Side-chain substitutions in a minibinder against a cyanobacterial NfeD-like protein

A tryptophan on a β-strand is the most distinctive residue of this site on the NfeD-like C-terminal domain-containing protein from Cyanophyceae. It is accompanied by two tyrosines, a threonine and loops bearing acidic side chains. All structures and binding effects described here are computed and would need confirmation by experiment.

Target sequence: MLLISALIPPIRKSNSRTPDQTSQTSRPLAKVEKAILPGEDGQVYFEGTYWRARFYDPSCQATAAVGDKVEVVVGDRLPLLVMPL

Starting binder sequence: MKEKKIKEIAKAVKKLIENNPDEITEEEIDEFMHKYDREFWKELEKDDKVSEEEELYLNRLFRKIFKEAKAYHREVKKKYKKKKLSQ

This is the structural model for those sequences.
């Protein structure tokens, strides 16, 4: 039986008080494993596994190359939504 | 089959931490996890069509193992240091 899955209280309750205004402590970073092109899915290594990812801003014209770091804006879905650094 | 492999990875990471709790670094845990995760996804790609829902479930499961391993490492390391220093 998997016992390790019982250890984490995974729920981010939407206790969205306004810490968003001041709490820029860390958007988590991910490492690009497949390039992320404008409007296209790439791939990142993030929190122990590979995730499909694309840019959060649909009008972003940047490219994230293999090996680059990107900020994870929305991290609990596919694709992950990321921002270039 | 997927769950069995994931259980094996979780057990392996736990053992890795327990064998050298004071010496192992988080970077080494990350590298260990990364190696197994890469092999898992490579094997899965050969095998079948994984739906987006199933992919997300597996991503969440690996993330959970990753986070639990880090937390476990911190707990075990803390206990190990406490034993040594309390002589």
């Amino acid at each position: 039986m998997l016992l390790i899955s019982a250890l984490i209280p995974p729920i981010r309750k939407s206790n969205s008080r306004t810490p968003d205004q001041t709490s820029q402590t860390s958007r988590p970073l991910a490492k690009v494993e497949k390039a992320i092109l404008p409007g296209e899915d790439g791939q990142v290594y993030f929190e122990g596994t590979y995730w499909r990812a694309r840019f959060y801003d649909p009008s972003c014209q940047a490219t994230a190359a293999v090996g680059d770091k990107v900020e994870v804006v929305v991290g609990d879905r596919l694709p992950l939504l990321v921002m270039p650094l | 089959m997927k769950e069995k492999k994931i259980k094996e990875i979780a057990k392996a990471v736990k053992k890795l931490i327990e064998n050298n709790p004071d010496e192992i670094t988080e970077e080494e845990i990350d590298e260990f996890m990364h190696k197994y995760d890469r092999e898992f996804w490579k094997e899965l790609e050969k095998d079948d069509k994984v739906s987006e829902e199933e992919e997300l479930y597996l991503n969440r499961l690996f993330r959970k193992i990753f986070k639990e391993a880090k937390a476990y490492h911190r707990e075990v390391k803390k206990k190990y240091k406490k034993k040594k220093l309390s002589q």

The 87-residue binder engages the site through its second and third helices. Helix 2 lies against target Tyr45, Thr49 and Tyr50, while helix 3 covers target Trp51 and reaches Glu47, Arg52 and the loop from Asp76 to Leu78. Each variant is made from, and compared with, the best design so far, called the template. All substitutions are in the binder.

Relative to the starting template, Asn59→Leu + Ile65→Tyr greatly weakens the predicted association. In helix 3, Asn59 originally rests against target Trp51, and Ile65 against target Ile4. The variant has no reliably modelled binding position. Losing a polar group at the center of the interface or adding bulk at position 65 could be responsible, but the two effects cannot be separated.

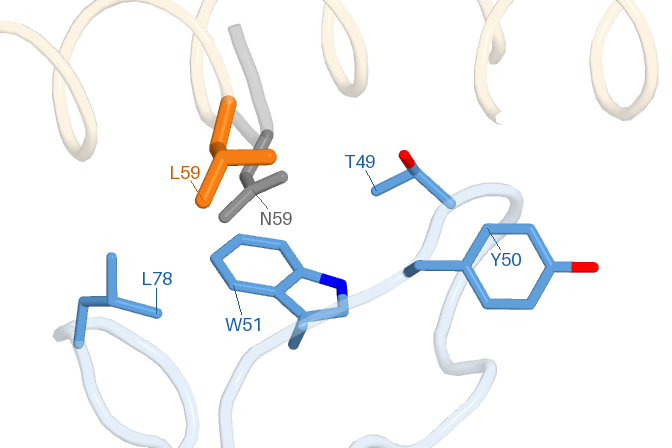
Asn59→Leu is shown with the old side chain in gray, the new one in orange, and target Thr49, Tyr50, Trp51 and Leu78 in blue. In every panel, a dashed line is a polar contact in that particular model; some don't hold up in repeat predictions, and the text doesn't count them.

There is reason to expect that Asp37→Glu + Leu56→Gln makes binding much weaker. Asp37 in helix 2 hydrogen-bonds to target Thr49 and touches Tyr50, while Leu56 in helix 3 lies against target Arg77 and Leu78. No dependable complex emerges for the variant. A longer acid may crowd the strand, and a polar amide may be a poor partner for the target's leucine.

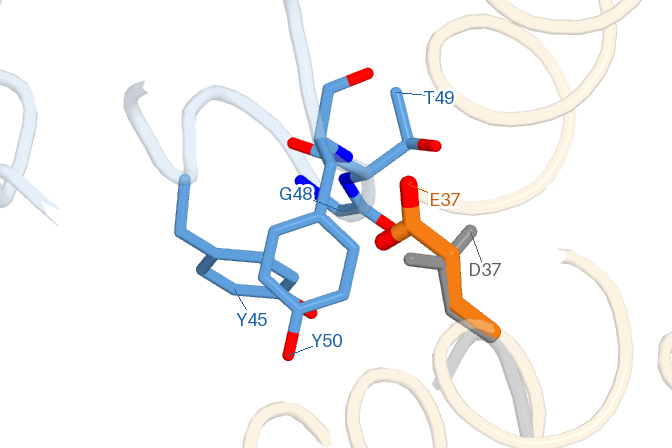
Asp37→Glu is overlaid on the template's pose beside target Tyr45, Gly48, Thr49 and Tyr50.

With Arg60→Pro applied, predicted binding is sharply reduced. Arg60 in helix 3 forms a salt bridge with target Asp76 and a hydrogen bond to its backbone. Proline can supply neither and tends to disrupt helices, which may explain why this variant cannot be placed with confidence.

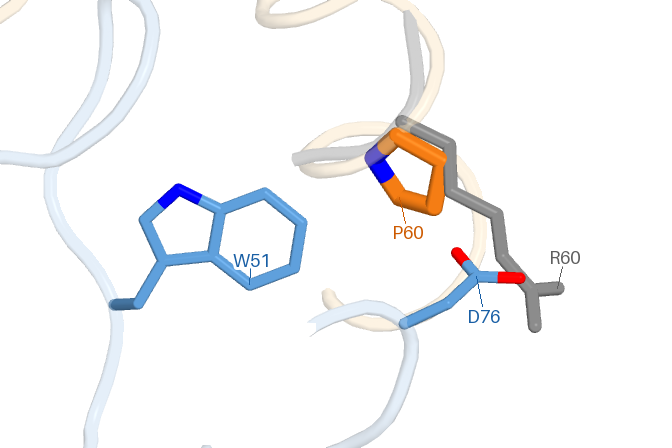
Arg60→Pro is overlaid on the template's pose near target Trp51 and Asp76.

Compared with the template, Arg38→Leu + Leu56→Ala greatly weakens the modelled association. Leucine cannot reproduce the hydrogen bond from Arg38 in helix 2 to target Tyr50, and alanine offers little surface to target Arg77 and Leu78. Either loss could matter, and the variant's position on the target is uncertain.

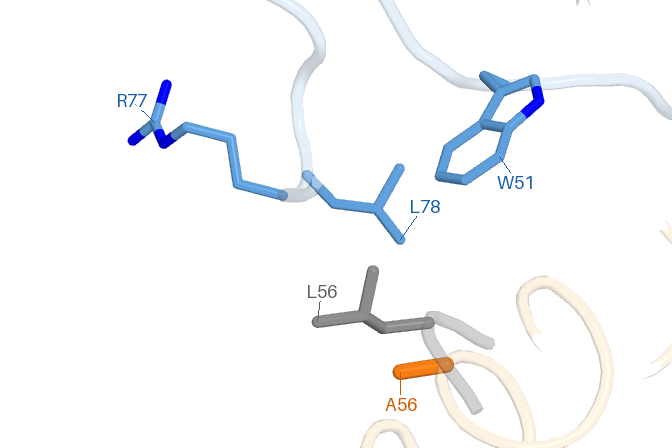
Leu56→Ala is overlaid on the template's pose with target Trp51, Arg77 and Leu78.

Leu56→Val alone is expected to make binding weaker. Valine remains hydrophobic, but it is shorter and less suited to a helix, so it may fail to reach target Arg77 and Leu78. No reliable arrangement is obtained. The result suggests that replacing Leu56 also contributes to the losses in the paired variants.

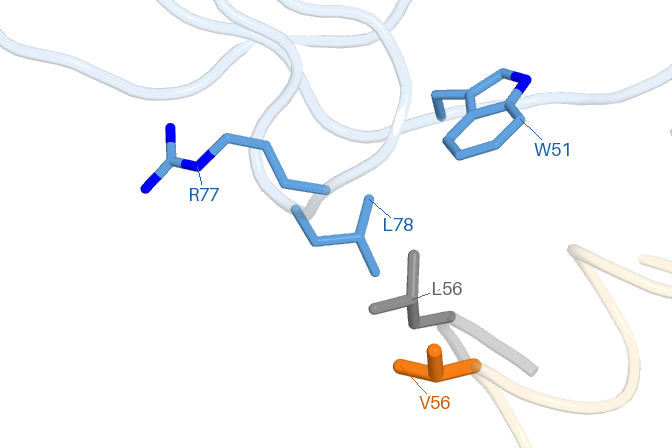
Leu56→Val is overlaid on the template's pose with target Trp51, Arg77 and Leu78.

With Asp37→Ser applied, predicted binding is greatly enhanced, and this variant becomes the template. Where aspartate hydrogen-bonds to target Thr49, serine bonds to the backbone of target Gly48 while still touching Thr49. The binder shifts, and its Asp30 gains packing and hydrogen bonds with target Tyr45. In exchange, binder Glu55 loses its salt bridge to target Arg52, and binder Arg60 loses its bond to the target Asp76 backbone. A small, neutral hydroxyl group probably fits this spot better than either acid, letting helix 2 settle against the target.

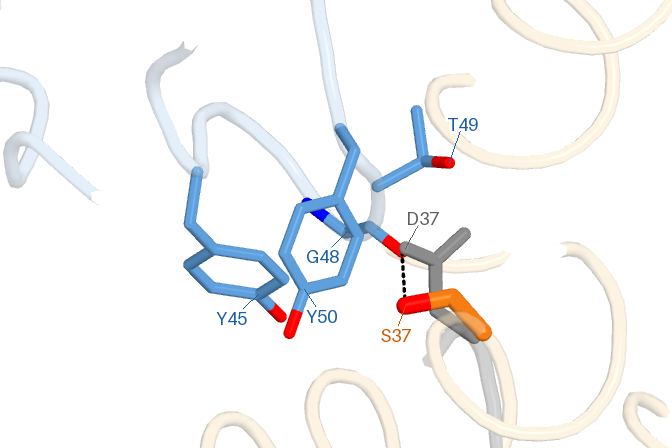
Asp37→Ser is shown with the previous binder overlaid on the new pose, beside target Tyr45, Gly48, Thr49 and Tyr50.

Relative to the new template, Glu53→Trp + Arg60→Tyr greatly weakens the computed association. Position 53 in helix 3 makes no lasting target contact before or after. Tyrosine at 60 gives up the salt bridge to target Asp76, and in the shifted complex binder Arg63 loses its bridge to that residue too. Leaving this acid without either partner is the likeliest cause, although the tryptophan may contribute.

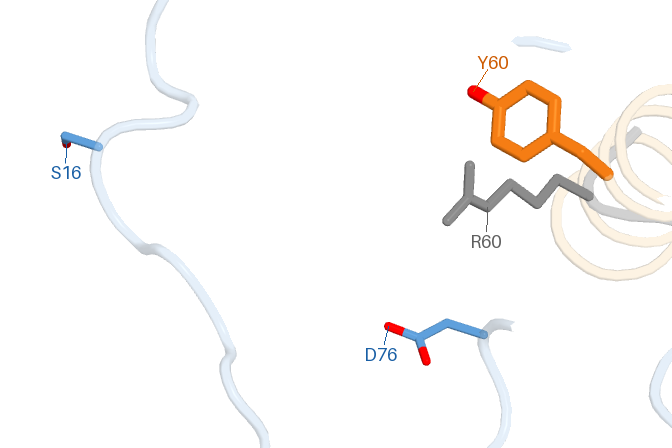
Arg60→Tyr is shown with target Ser16 and Asp76.

There is reason to expect that Glu55→Asp makes binding weaker. Both side chains touch target Leu78 from helix 3, although the binder moves. The contacts do not explain the loss; aspartate's lower helix propensity is one possibility.

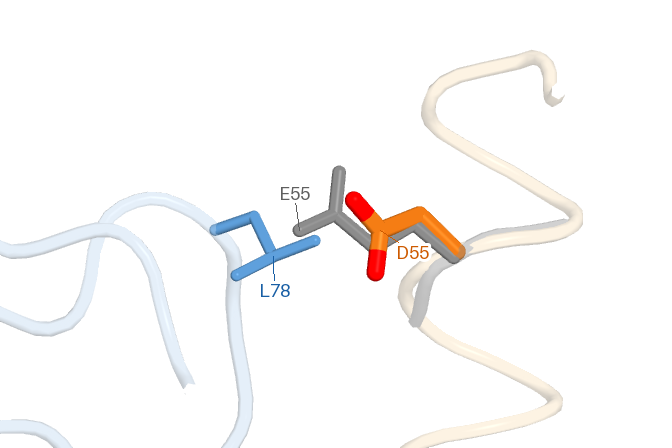
Glu55→Asp is shown beside target Leu78, with the previous binder overlaid on the new pose.

With Glu53→Arg + Glu75→Phe applied, predicted binding is roughly maintained, and the template stays. Neither helix 3 position holds a steady contact with the target in either form, which probably explains why such large chemical changes are tolerated.

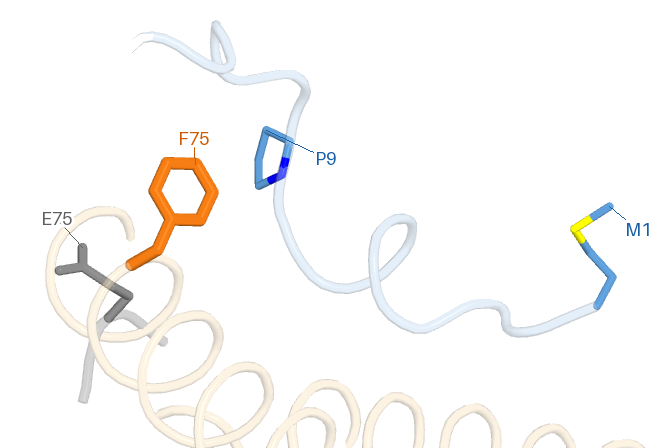
Glu75→Phe is shown with target Met1 and Pro9.

Against the template, Asn59→Gln + Glu68→Pro severely weakens the predicted association. Here binder Asn59 lies against target Thr49 and Trp51, hydrogen-bonding to Thr49 and the Tyr50 backbone, whereas binder Glu68 only grazes target Leu3 and Ser5. The variant yields no trustworthy complex. Glutamine may be too long for the central site, proline may distort helix 3, or both may apply.

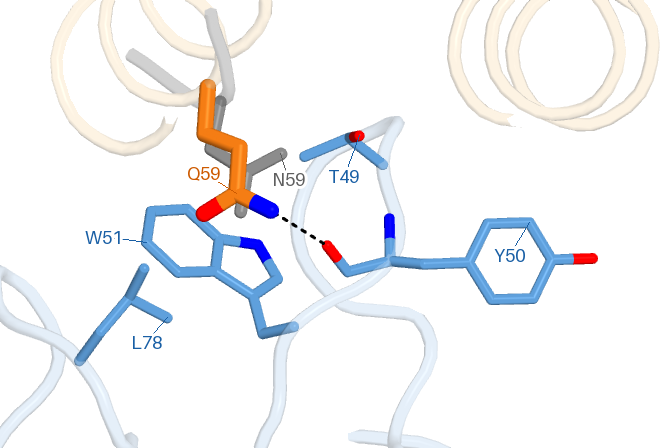
Asn59→Gln is shown with target Thr49, Tyr50, Trp51 and Leu78.

Arg60→Lys + Phe62→Tyr is expected to make binding much weaker. Lysine still touches target Asp76 but forms no salt bridge, while tyrosine at 62 touches target Gly48 as well as Thr49. The binder shifts, so that its Ser37 gains contacts with target Thr49 and Tyr50 and its Glu45 pairs with target Lys34, but its Asp30 separates from target Tyr45. The new contacts apparently fail to replace those lost, though neither substitution can be blamed alone.

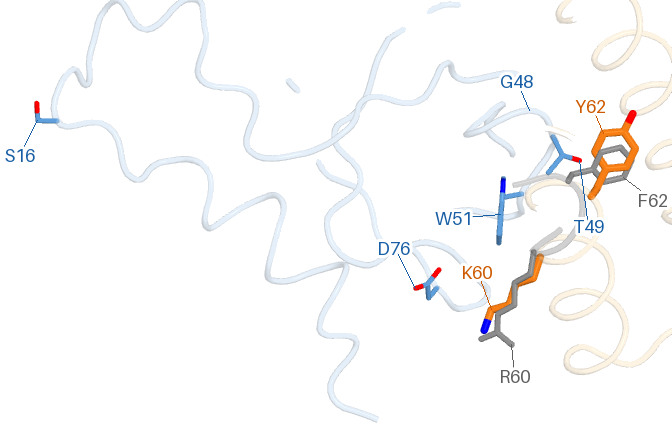
Arg60→Lys + Phe62→Tyr is shown with target Ser16, Gly48, Thr49, Trp51 and Asp76.

With Tyr57→Lys applied, modelled binding is about the same, and the substitution is not kept. Neither residue at this helix 3 position steadily engages the target. The binder shifts and its Asn59 loses the hydrogen bond to target Thr49, suggesting that this bond is dispensable.

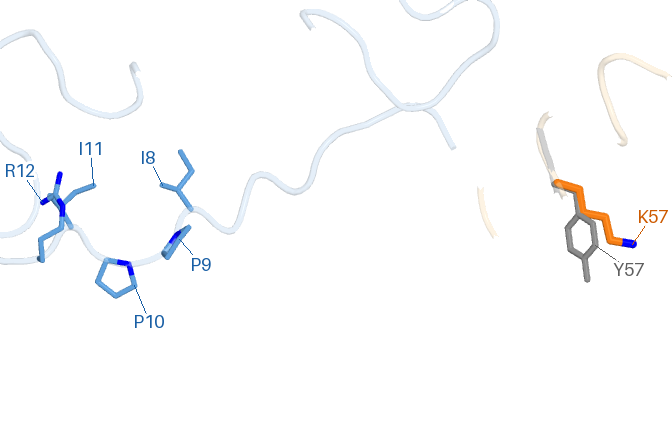
Tyr57→Lys is shown with the target segment from Ile8 to Arg12.

Relative to the template, Lys7→Ala leaves the predicted association essentially unaltered and is not carried forward. Lys7 in helix 1 touches target Leu7 and alanine does not, so this peripheral contact appears to add little.

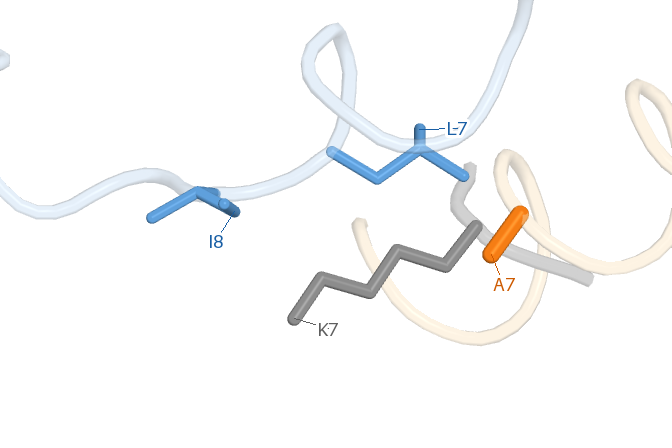
Lys7→Ala is shown with target Leu7 and Ile8.

There is reason to expect that Ile24→Met + Phe32→Tyr makes binding stronger, and both substitutions join Ser37 in the template. Position 24 lies in a loop and position 32 in helix 2, and neither has a persistent target contact before or after. The binder shifts, and its Asn59 again loses the bond to target Thr49. The contacts do not account for the gain, which might arise from either substitution altering the binder's own packing.

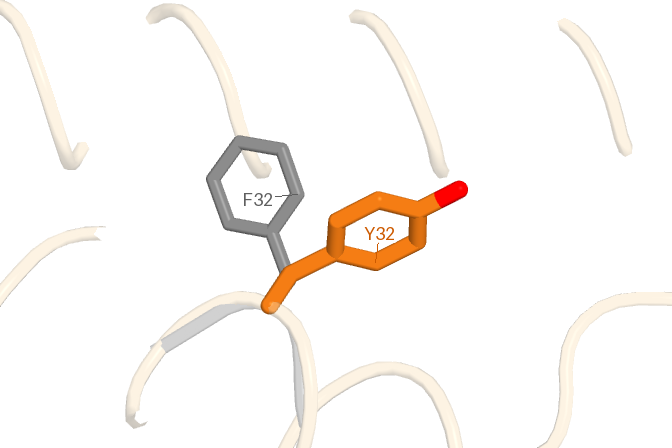
Phe32→Tyr is shown with no target residue close enough to be drawn.

With Phe66→Arg applied to this template, predicted binding is reduced. Arginine in helix 3 lies against target Glu47 and Gly48, as phenylalanine does. On helix 2, however, Asp30 loses its packing and one hydrogen bond with target Tyr45, and His34 loses its bond to target Glu33. A flat ring may seat the binder on this loop better than a flexible charged chain, despite the nearby acid.

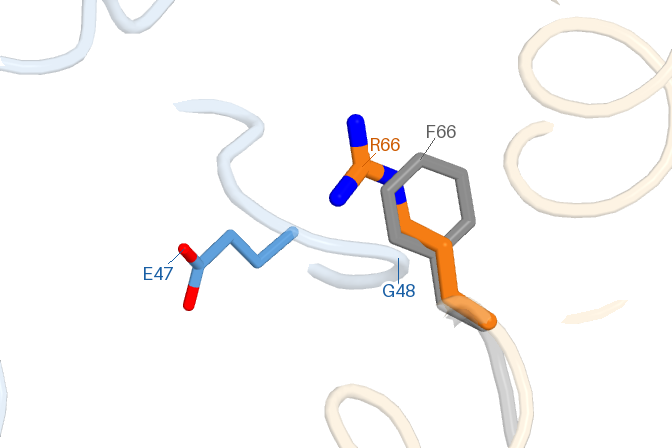
Phe66→Arg is shown with target Glu47 and Gly48.

Compared with the template, Phe66→Tyr + Lys84→Leu does not appreciably alter the computed association and is not adopted. Tyrosine preserves the contacts with target Glu47 and Gly48, consistent with a preference for an aromatic ring. Position 84, near the end of helix 3, has no steady target contact in either form.

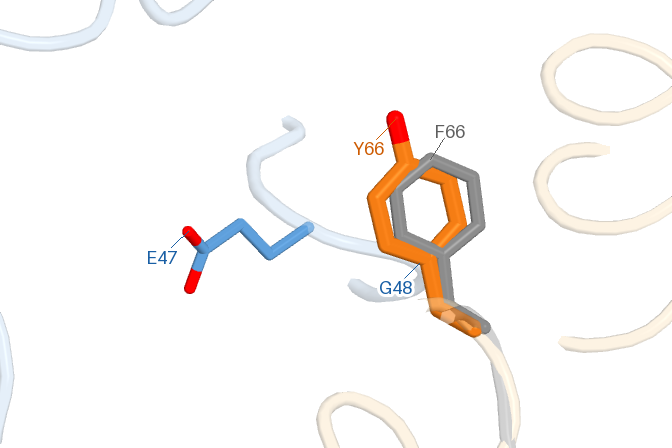
Phe66→Tyr is shown with target Glu47 and Gly48.

The best design overall carries Ile24→Met + Phe32→Tyr + Asp37→Ser. Its interface is modelled with confidence, and it is predicted to bind far better than the starting design.

Final binder sequence: MKEKKIKEIAKAVKKLIENNPDEMTEEEIDEYMHKYSREFWKELEKDDKVSEEEELYLNRLFRKIFKEAKAYHREVKKKYKKKKLSQ

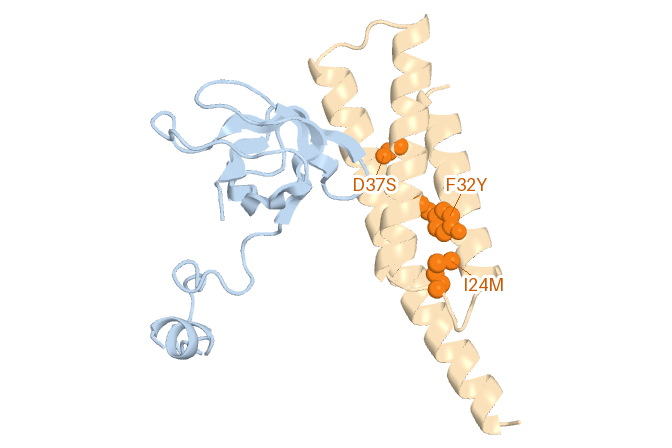
The final complex is shown with the target in pale blue, the binder in pale orange and the substituted side chains as orange spheres.

On helix 2, the predictions favor a small, neutral hydrogen-bonding residue at position 37, where serine meets the target Gly48 backbone. Binder Asp30, His34 and Arg38 cover target Tyr45 and Tyr50, and binder Trp41 bonds to target Thr49. Met24 and Tyr32 are favored as a pair, away from the interface.

On helix 3, the predictions favor leucine at 56 against target Trp51, Arg77 and Leu78, glutamate over aspartate at 55, and an aromatic ring at 66. Binder Arg60 and Arg63 pair with target Asp76, the latter also with target Glu47, and binder Glu52 pairs with target Arg52. Binder Asn59 and Phe62 sit against the central strand and seem worth keeping, although each is changed only alongside another substitution. The changes to avoid are an acid at 37, a shorter or polar residue at 56, replacement of Arg60, arginine at 66 and proline within helix 3.